Q: How can a nanobody grip a site where small nonpolar patches on helices lie among acidic and basic side chains? The target is an aminotransferase class I/class II large domain-containing protein from an Anaerolineae bacterium.

Target sequence: MEAATTALTADQTWLIDRNDTYRQRRDVVIAALHSLGLDARVPRGSLYVWSPIPAGRSSVEFANQMLEEAQVSLTPGTVFGPSGEGYVRISLTAPIQRIELAMQRLIAFLQTSEGKAI

Starting nanobody: QVQLVESGGGLVQAGGSLRLSCAASGYTFSDIIMGWFRQAPGKEREGVAAMLPSTGFALYADSVKGRFTISRDKGKNTVYLQMDSLKPEDTATYYCAALRDSDDDPGSRHWGQGTQVTVSS

This is the structural model for those sequences.
């Protein structure tokens, strides 16, 4: 009992620290997407955020546009099958500073693009 | 039961400043994403700023970056938007929005009723 309790506490502290790191990265991504009206579900214990894409684009077109115009690399949902159309996947495995920069670039690009999408 | 109440709007001359406040009640504070949106007449609602509670990282619309500052009072359930160097284009109804960490559906975001900001030339 005593050894199992000690080991459990130590492991959970380490896991909580790892989870807090991914929670912080997740929250950057979710805040950015929601500010753009992209209503991504908040993932639980995941290394990825799935986001809808703006209307009128395919997931491949959107991912290519983001890479080319904003230097943000996103995974098109169709990489995971036809049901992934309309979505992109954003990885939370990068350092938080890189995720912050990527999300700032995403916002800057999409706010100009949506204003000119007529 | 989350309630958001915006205040601090008003009429101001171009180049002036305003500070908006959003008081939140009905939740435990630490796990909520809060932000500001605005809607000008005849336009779609757009995100203005968002703040993460744990890191203090802030995101801004490109049109307001460098002029607006979002902040949060750790001891209060309140988020602020300091708006400097205001332009007539900033005229809009400003809304506070919040999403609790316990809510995974974006449709569960909570909205205030809005506060008017009018910037005259």
């Amino acid at each position: 009992m005593e050894a199992a309790t000690t080991a459990l506490t130590a492991d959970q502290t380490w896991l909580i620290d790892r989870n807090d790191t991914y929670r912080q990265r997740r929250d950057v991504v979710i805040a950015a997407l929601h500010s753009l009206g992209l209503d991504a579900r908040v993932p639980r214990g995941s290394l990825y955020v799935w986001s809808p894409i703006p209307a009128g684009r395919s997931s491949v077109e959107f991912a290519n546009q983001m890479l080319e115009e904003a230097q943000v690399s996103l995974t098109p949902g169709t990489v995971f099958g036809p049901s992934g159309e309309g979505y992109v996947r954003i990885s939370l495995t990068a350092p938080i500073q890189r995720i912050e920069l990527a999300m700032q670039r995403l916002i800057a690009f999409l706010q100009t693009s949506e204003g000119k999408a007529i | 039961q989350v309630q958001l109440v915006e205040s601090g709007g008003g009429l101001v001359q171009a180049g002036g400043s305003l500070r908006l406040s959003c008081a939140a009640s009905g939740y435990t504070f630490s796990d909520i994403i809060m932000g500001w949106f605005r809607q000008a007449p005849g336009k779609e609602r757009e995100g203005v700023a968002a703040m993460l509670p744990s890191t203090g990282f802030a995101l801004y619309a490109d049109s307001v970056k460098g002029r607006f500052t979002i902040s949060r009072d750790k001891g209060k359930n309140t988020v602020y938007l300091q708006m400097d160097s205001l332009k007539p284009e900033d005229t809009a109804t400003y809304y506070c929005a919040a999403l609790r960490d316990s809510d995974d559906d974006p449709g569960s975001r909570h909205w205030g009723q809005g506060t008017q900001v009018t910037v005259s030339s």

A: It has to cover those patches without burying unpaired charges. All structures and binding outcomes here are computed, not measured. Numbering runs sequentially along each chain, without an antibody scheme, and mutations are always in the binder.

Q: The first step is F57Y+L99F. In CDR2, F57 rests on target V28, E100 and Q104; in CDR3, L99 grazes target I30, H34 and V42. What happens?

A: The predicted effect is negative, and the starting design stays. No reliable pose emerges to show whether the added hydroxyl or the new ring is responsible.

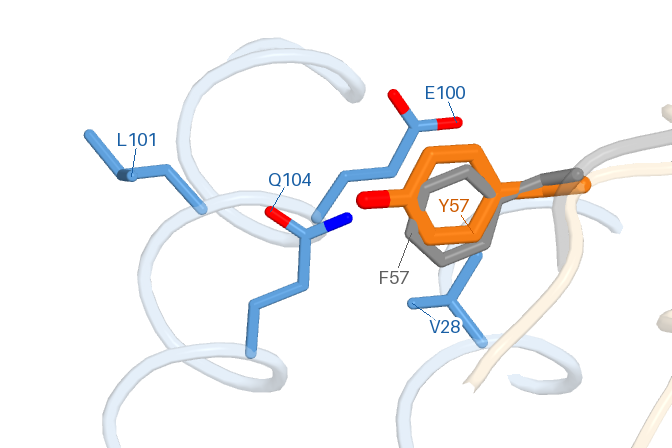
F57Y overlaid on the earlier pose near target V28, E100 and Q104, with old side chains gray, new ones orange and target residues blue. Here and below, any dashes link polar atoms that lie close in one sampled model; only those that persist from model to model count as bonds in the text.

Q: What about L99Y+D101L? In CDR3, D101 forms salt bridges with target R23 and R26 but lies near target D27.

A: Predicted affinity increases, and both mutations carry forward. Y99 packs against target I30, H34 and V42, and L101 against D27. Fuller packing and relief of charge repulsion may together outweigh the lost salt bridges.

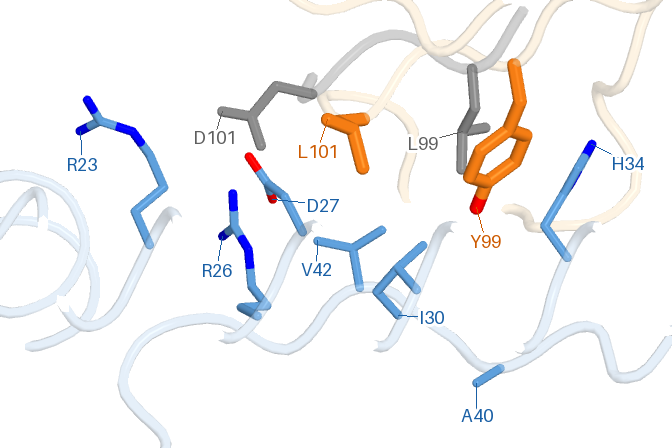
L99Y+D101L near target R23, R26, D27, I30, H34 and V42.

Q: And F57H+Y99K, replacing the rings on target V28 and E100 and on I30, H34 and V42?

A: It scores far below the best design so far, with no dependable pose. Both positions become more polar, so either could be the cause.

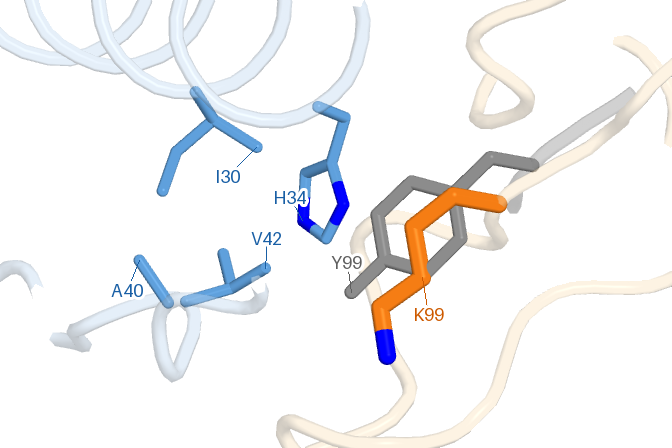
Y99K beside target I30, H34, A40 and V42.

Q: D103W+P106L alters CDR3, where D103 brushes target V42 and R44, and P106 lies against target D39 and R41. How does it fare?

A: It is predicted to impair binding. W103 reaches target R26 and R44, but L106 keeps only R41, and binder Y99 loses target V42. Proline's rigidity may help shape this loop.

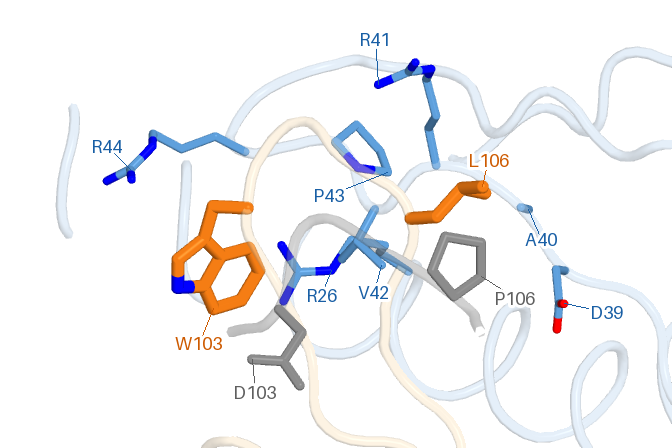
D103W+P106L near target R26, D39, R41 and R44.

Q: Y99G+L101D changes the residues covering target I30, H34, V42 and D27. What follows?

A: Predicted affinity decreases sharply, and the pose is uncertain. Glycine has no side chain to pack, and aspartate probably restores the repulsion with target D27.

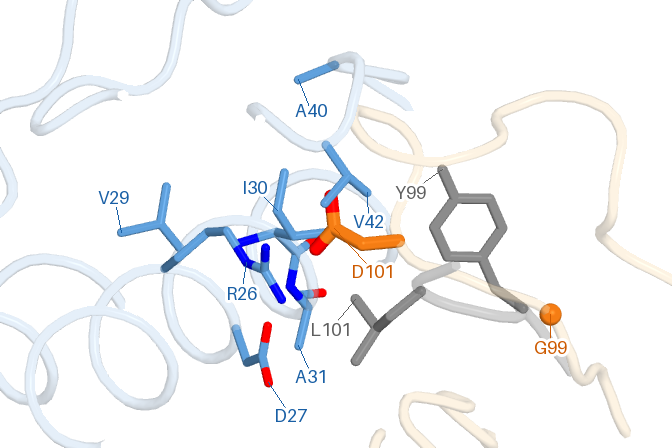
Y99G+L101D overlaid on the earlier pose near target D27, I30 and V42.

Q: In L59Y+D105K, CDR2's L59 sits on target A31, A32 and I107, while CDR3's D105 hardly meets target R41. What is the result?

A: The predicted effect is strongly negative, without a trustworthy pose. Tyrosine may crowd the helices, or lysine may repel target R41.

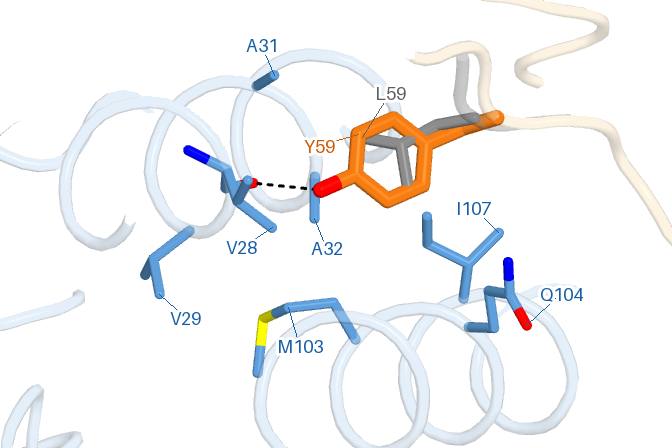
L59Y among target A31, A32, Q104 and I107.

Q: How about F57L+D103N? F57 touches target V28 and E100, and D103 skims target V42 and R44.

A: This scores far below the best design so far and cannot be placed confidently. Leucine may not substitute for the flat ring, though losing an acid near target R44 could also matter.

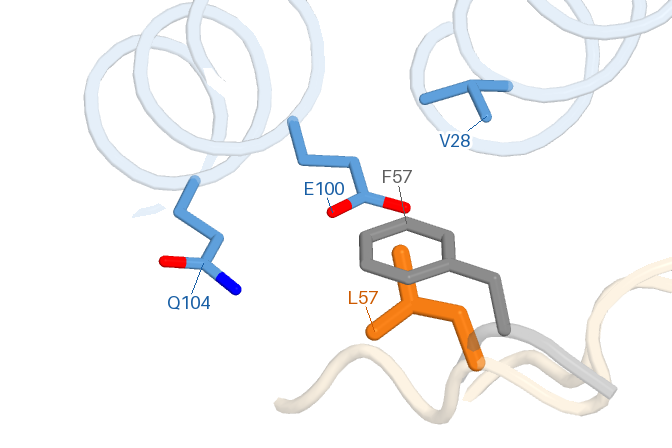
F57L near target V28, E100 and Q104.

Q: What does Y99T+L101E do to the pair lying over target I30, H34, V42 and D27?

A: It is predicted to impair binding greatly, leaving no clear pose. As with Y99G+L101D, a short residue at 99 accompanies an acid near target D27, and either could hurt.

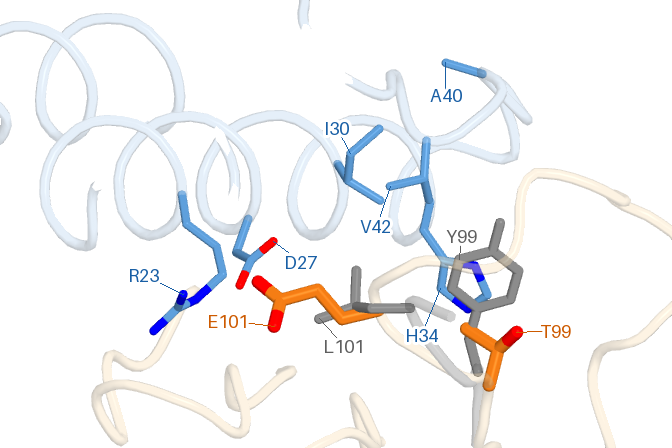
Y99T+L101E overlaid on the earlier pose near target D27, I30 and H34.

Q: Next is Y99K+G107A. Y99 covers target I30, H34 and V42, while G107 in CDR3 has no lasting contact. What changes?

A: Predicted affinity increases, and both are kept. K99 still packs against target I30 and H34, probably through its hydrocarbon stem. A107 meets target D39, and binder L52 gains target A31. Lysine is thus tolerated at 99, which casts suspicion on F57H in the earlier pairing.

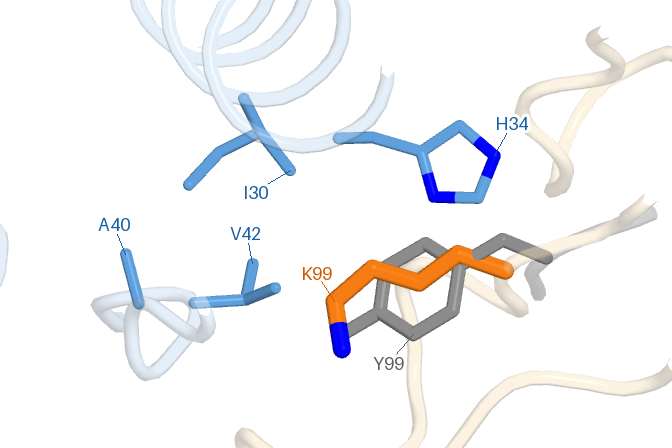
Y99K with target I30, H34, A40 and V42.

Q: And L52W+P106E? L52 in CDR2 contacts target D27, V28 and A31; P106 contacts target D39, A40 and R41.

A: Predicted affinity drops steeply, and no pose is convincing. Tryptophan may be too bulky against the helix, and glutamate could repel target D39.

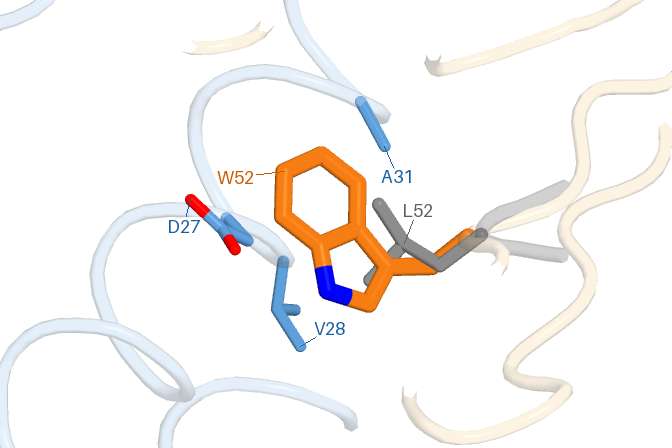
L52W overlaid on the earlier pose beside target D27, V28 and A31.

Q: In S108M+R109S, CDR3's S108 has no steady partner. R109 hydrogen-bonds to the side chain and backbone of target H34, touches G37 and forms a salt bridge with D39. What is predicted?

A: The predicted effect is negative. Neither new residue holds a contact, and the pose shifts: binder K99 gains a hydrogen bond to target H34, but binder I33, F37 and L59 each lose a helix contact. The arginine plausibly anchors this edge.

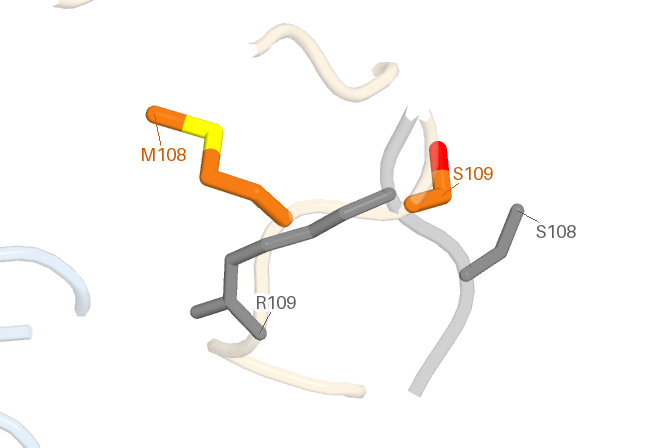
S108M+R109S, with the old binder overlaid on the new pose and no target residue near enough to draw.

Q: What of I33V+L59Y? CDR1's I33 lies on target I30, A31 and H34, and L59 on target A31, A32, Q104 and I107.

A: It scores far below the best design so far. V33 loses target I30, while Y59 adds packing on target M103 and a hydrogen bond to the V28 backbone. These contacts do not explain so large a fall, but both variants with Y59 fare badly.

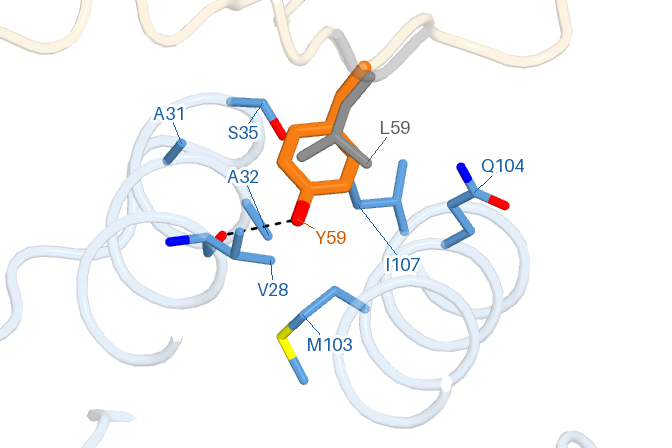
L59Y near target V28, A31, A32, M103, Q104 and I107.

Q: F57V+R109S changes the ring on target V28 and E100 and the arginine on target H34 and D39. How does that compare?

A: Predicted affinity decreases greatly, with no settled pose. The fall exceeds that of S108M+R109S, suggesting that losing the ring adds a cost.

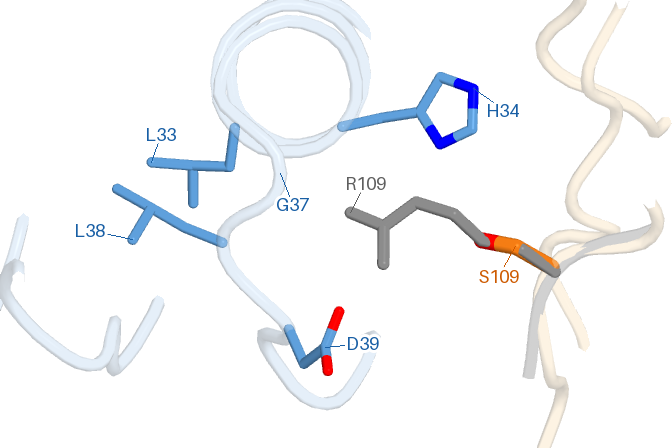
R109S overlaid on the earlier pose near target H34, G37 and D39.

Q: Consider A50M+R100D. A50 in CDR2 only just reaches target A31 and S35, and R100 in CDR3 has no stable contact. What happens?

A: The pair is predicted to improve binding and carries forward. M50 packs against target S35, while D100 has no steady partner. Binder G47 regains a backbone hydrogen bond with target S35 and binder L101 reaches target V42, though binder R109 loses its bond to the target H34 backbone. Methionine may fill a gap, but the charge reversal could contribute too.

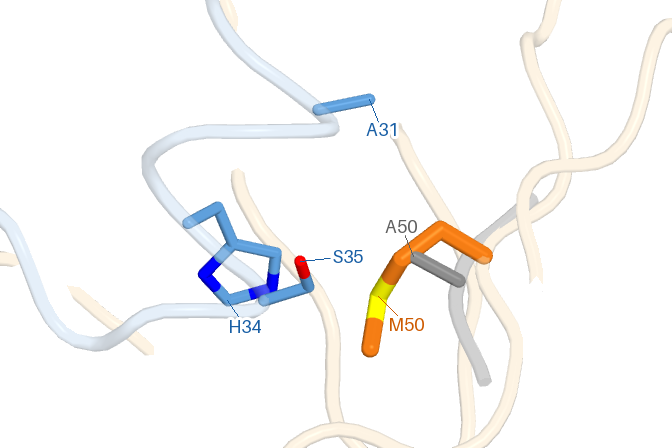
A50M beside target A31, H34 and S35.

Q: And M50A+R109A, with M50 on target S35 and R109 bound to target H34 and D39?

A: This scores below the best design so far. Both alanines make only marginal contact, and binder L101 loses target V42. Reduced packing and the missing salt bridge probably share the cost.

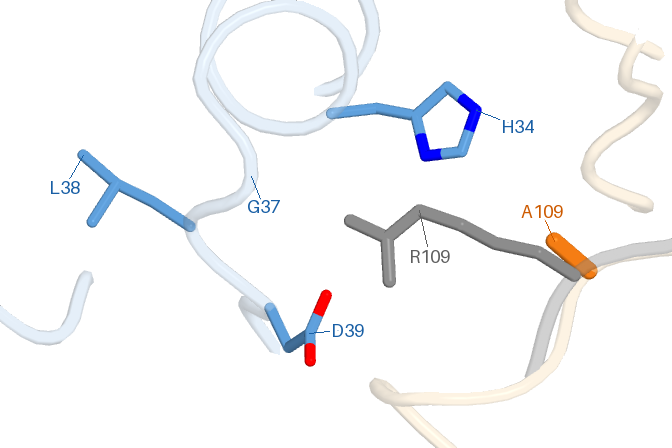
R109A near target H34, G37 and D39.

Q: What about L101A+R109S? L101 spans target D27, I30 and V42, and R109 holds target H34 and D39.

A: The predicted effect is strongly negative. A101 no longer reaches target V42, and S109 scarcely meets target H34. Binder D31 gains salt bridges with target R23 and R26 but nears target D27, apparently a poor trade for the two long side chains.

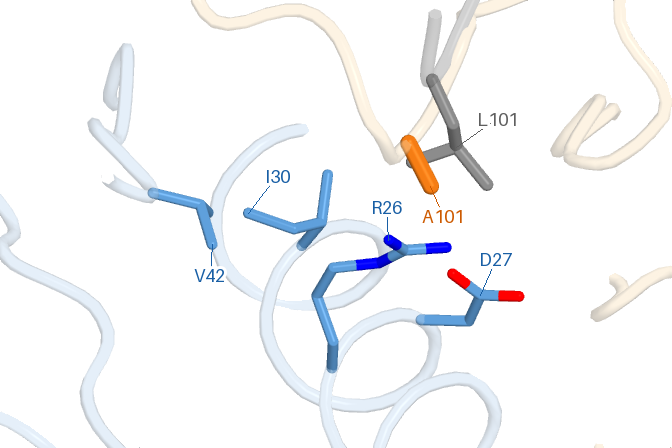
L101A among target R26, D27, I30 and V42.

Q: L52Y+P106F puts rings where L52 touches target D27 and V28 and P106 touches target D39, A40 and R41. What results?

A: It is predicted to impair binding severely, and the pose is unreliable. As with L52W+P106E, crowding at 52 cannot be separated from loss of the proline.

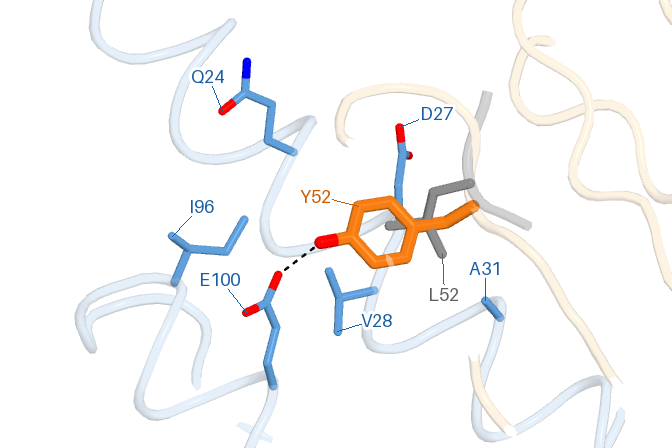
L52Y near target Q24, D27, V28 and A31.

Q: And F57P+L59A? F57 now rests on target E100, and L59 on target A31, A32, Q104 and I107.

A: Predicted affinity falls heavily, with no credible pose. Both mutations remove nonpolar surface, and proline may also distort CDR2.

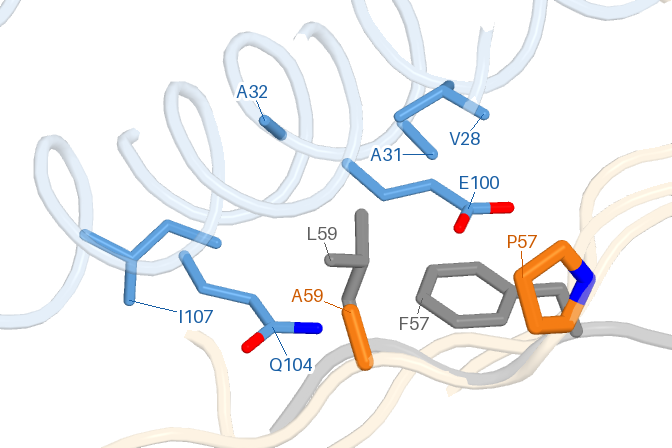
F57P+L59A overlaid on the earlier pose near target A31, A32, E100 and I107.

Q: How does T55G+A107S fare, with CDR2's T55 on target Q24 and A107 on target D39?

A: Predicted affinity is essentially unchanged, so neither is kept. G55 loses its contact and S107 only grazes target D39, while binder S102 gains a backbone hydrogen bond to target R44. The old contacts may be minor, or the new bond may offset them.

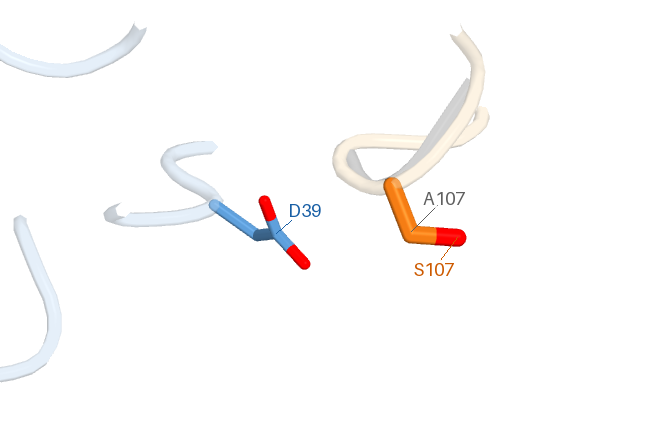
A107S beside target D39.

Q: Which design is best overall?

A: The one carrying A50M+L99K+R100D+D101L+G107A. It scores far above the start, with a confidently modelled interface.

Final nanobody: QVQLVESGGGLVQAGGSLRLSCAASGYTFSDIIMGWFRQAPGKEREGVAMMLPSTGFALYADSVKGRFTISRDKGKNTVYLQMDSLKPEDTATYYCAAKDLSDDDPASRHWGQGTQVTVSS

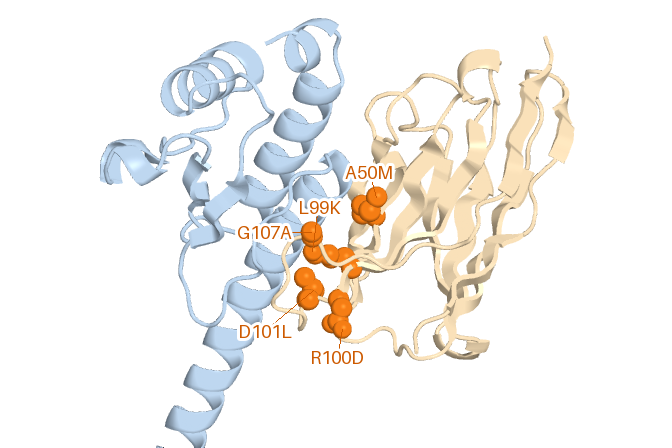
The final complex, with the target pale blue, the binder pale orange and side chains that differ from the start as orange spheres.

Q: What does this target want from a binder?

A: The predictions favor nonpolar cover along its helices: binder I33 on target I30 and A31, L52 on D27 and V28, F57 on E100, L59 on A31, A32, Q104 and I107, and M50 on S35. In CDR3 they favor lysine or tyrosine at 99 against target H34, leucine at 101 across target D27, I30 and V42, proline at 106 on the target's D39 to R41 loop, and arginine at 109 pairing with target H34 and D39.

They disfavor acids at binder 101, very short residues at 99, aromatic rings at 52 or 59, and replacing F57, P106 or R109. Because every step changes two positions, each preference remains an inference.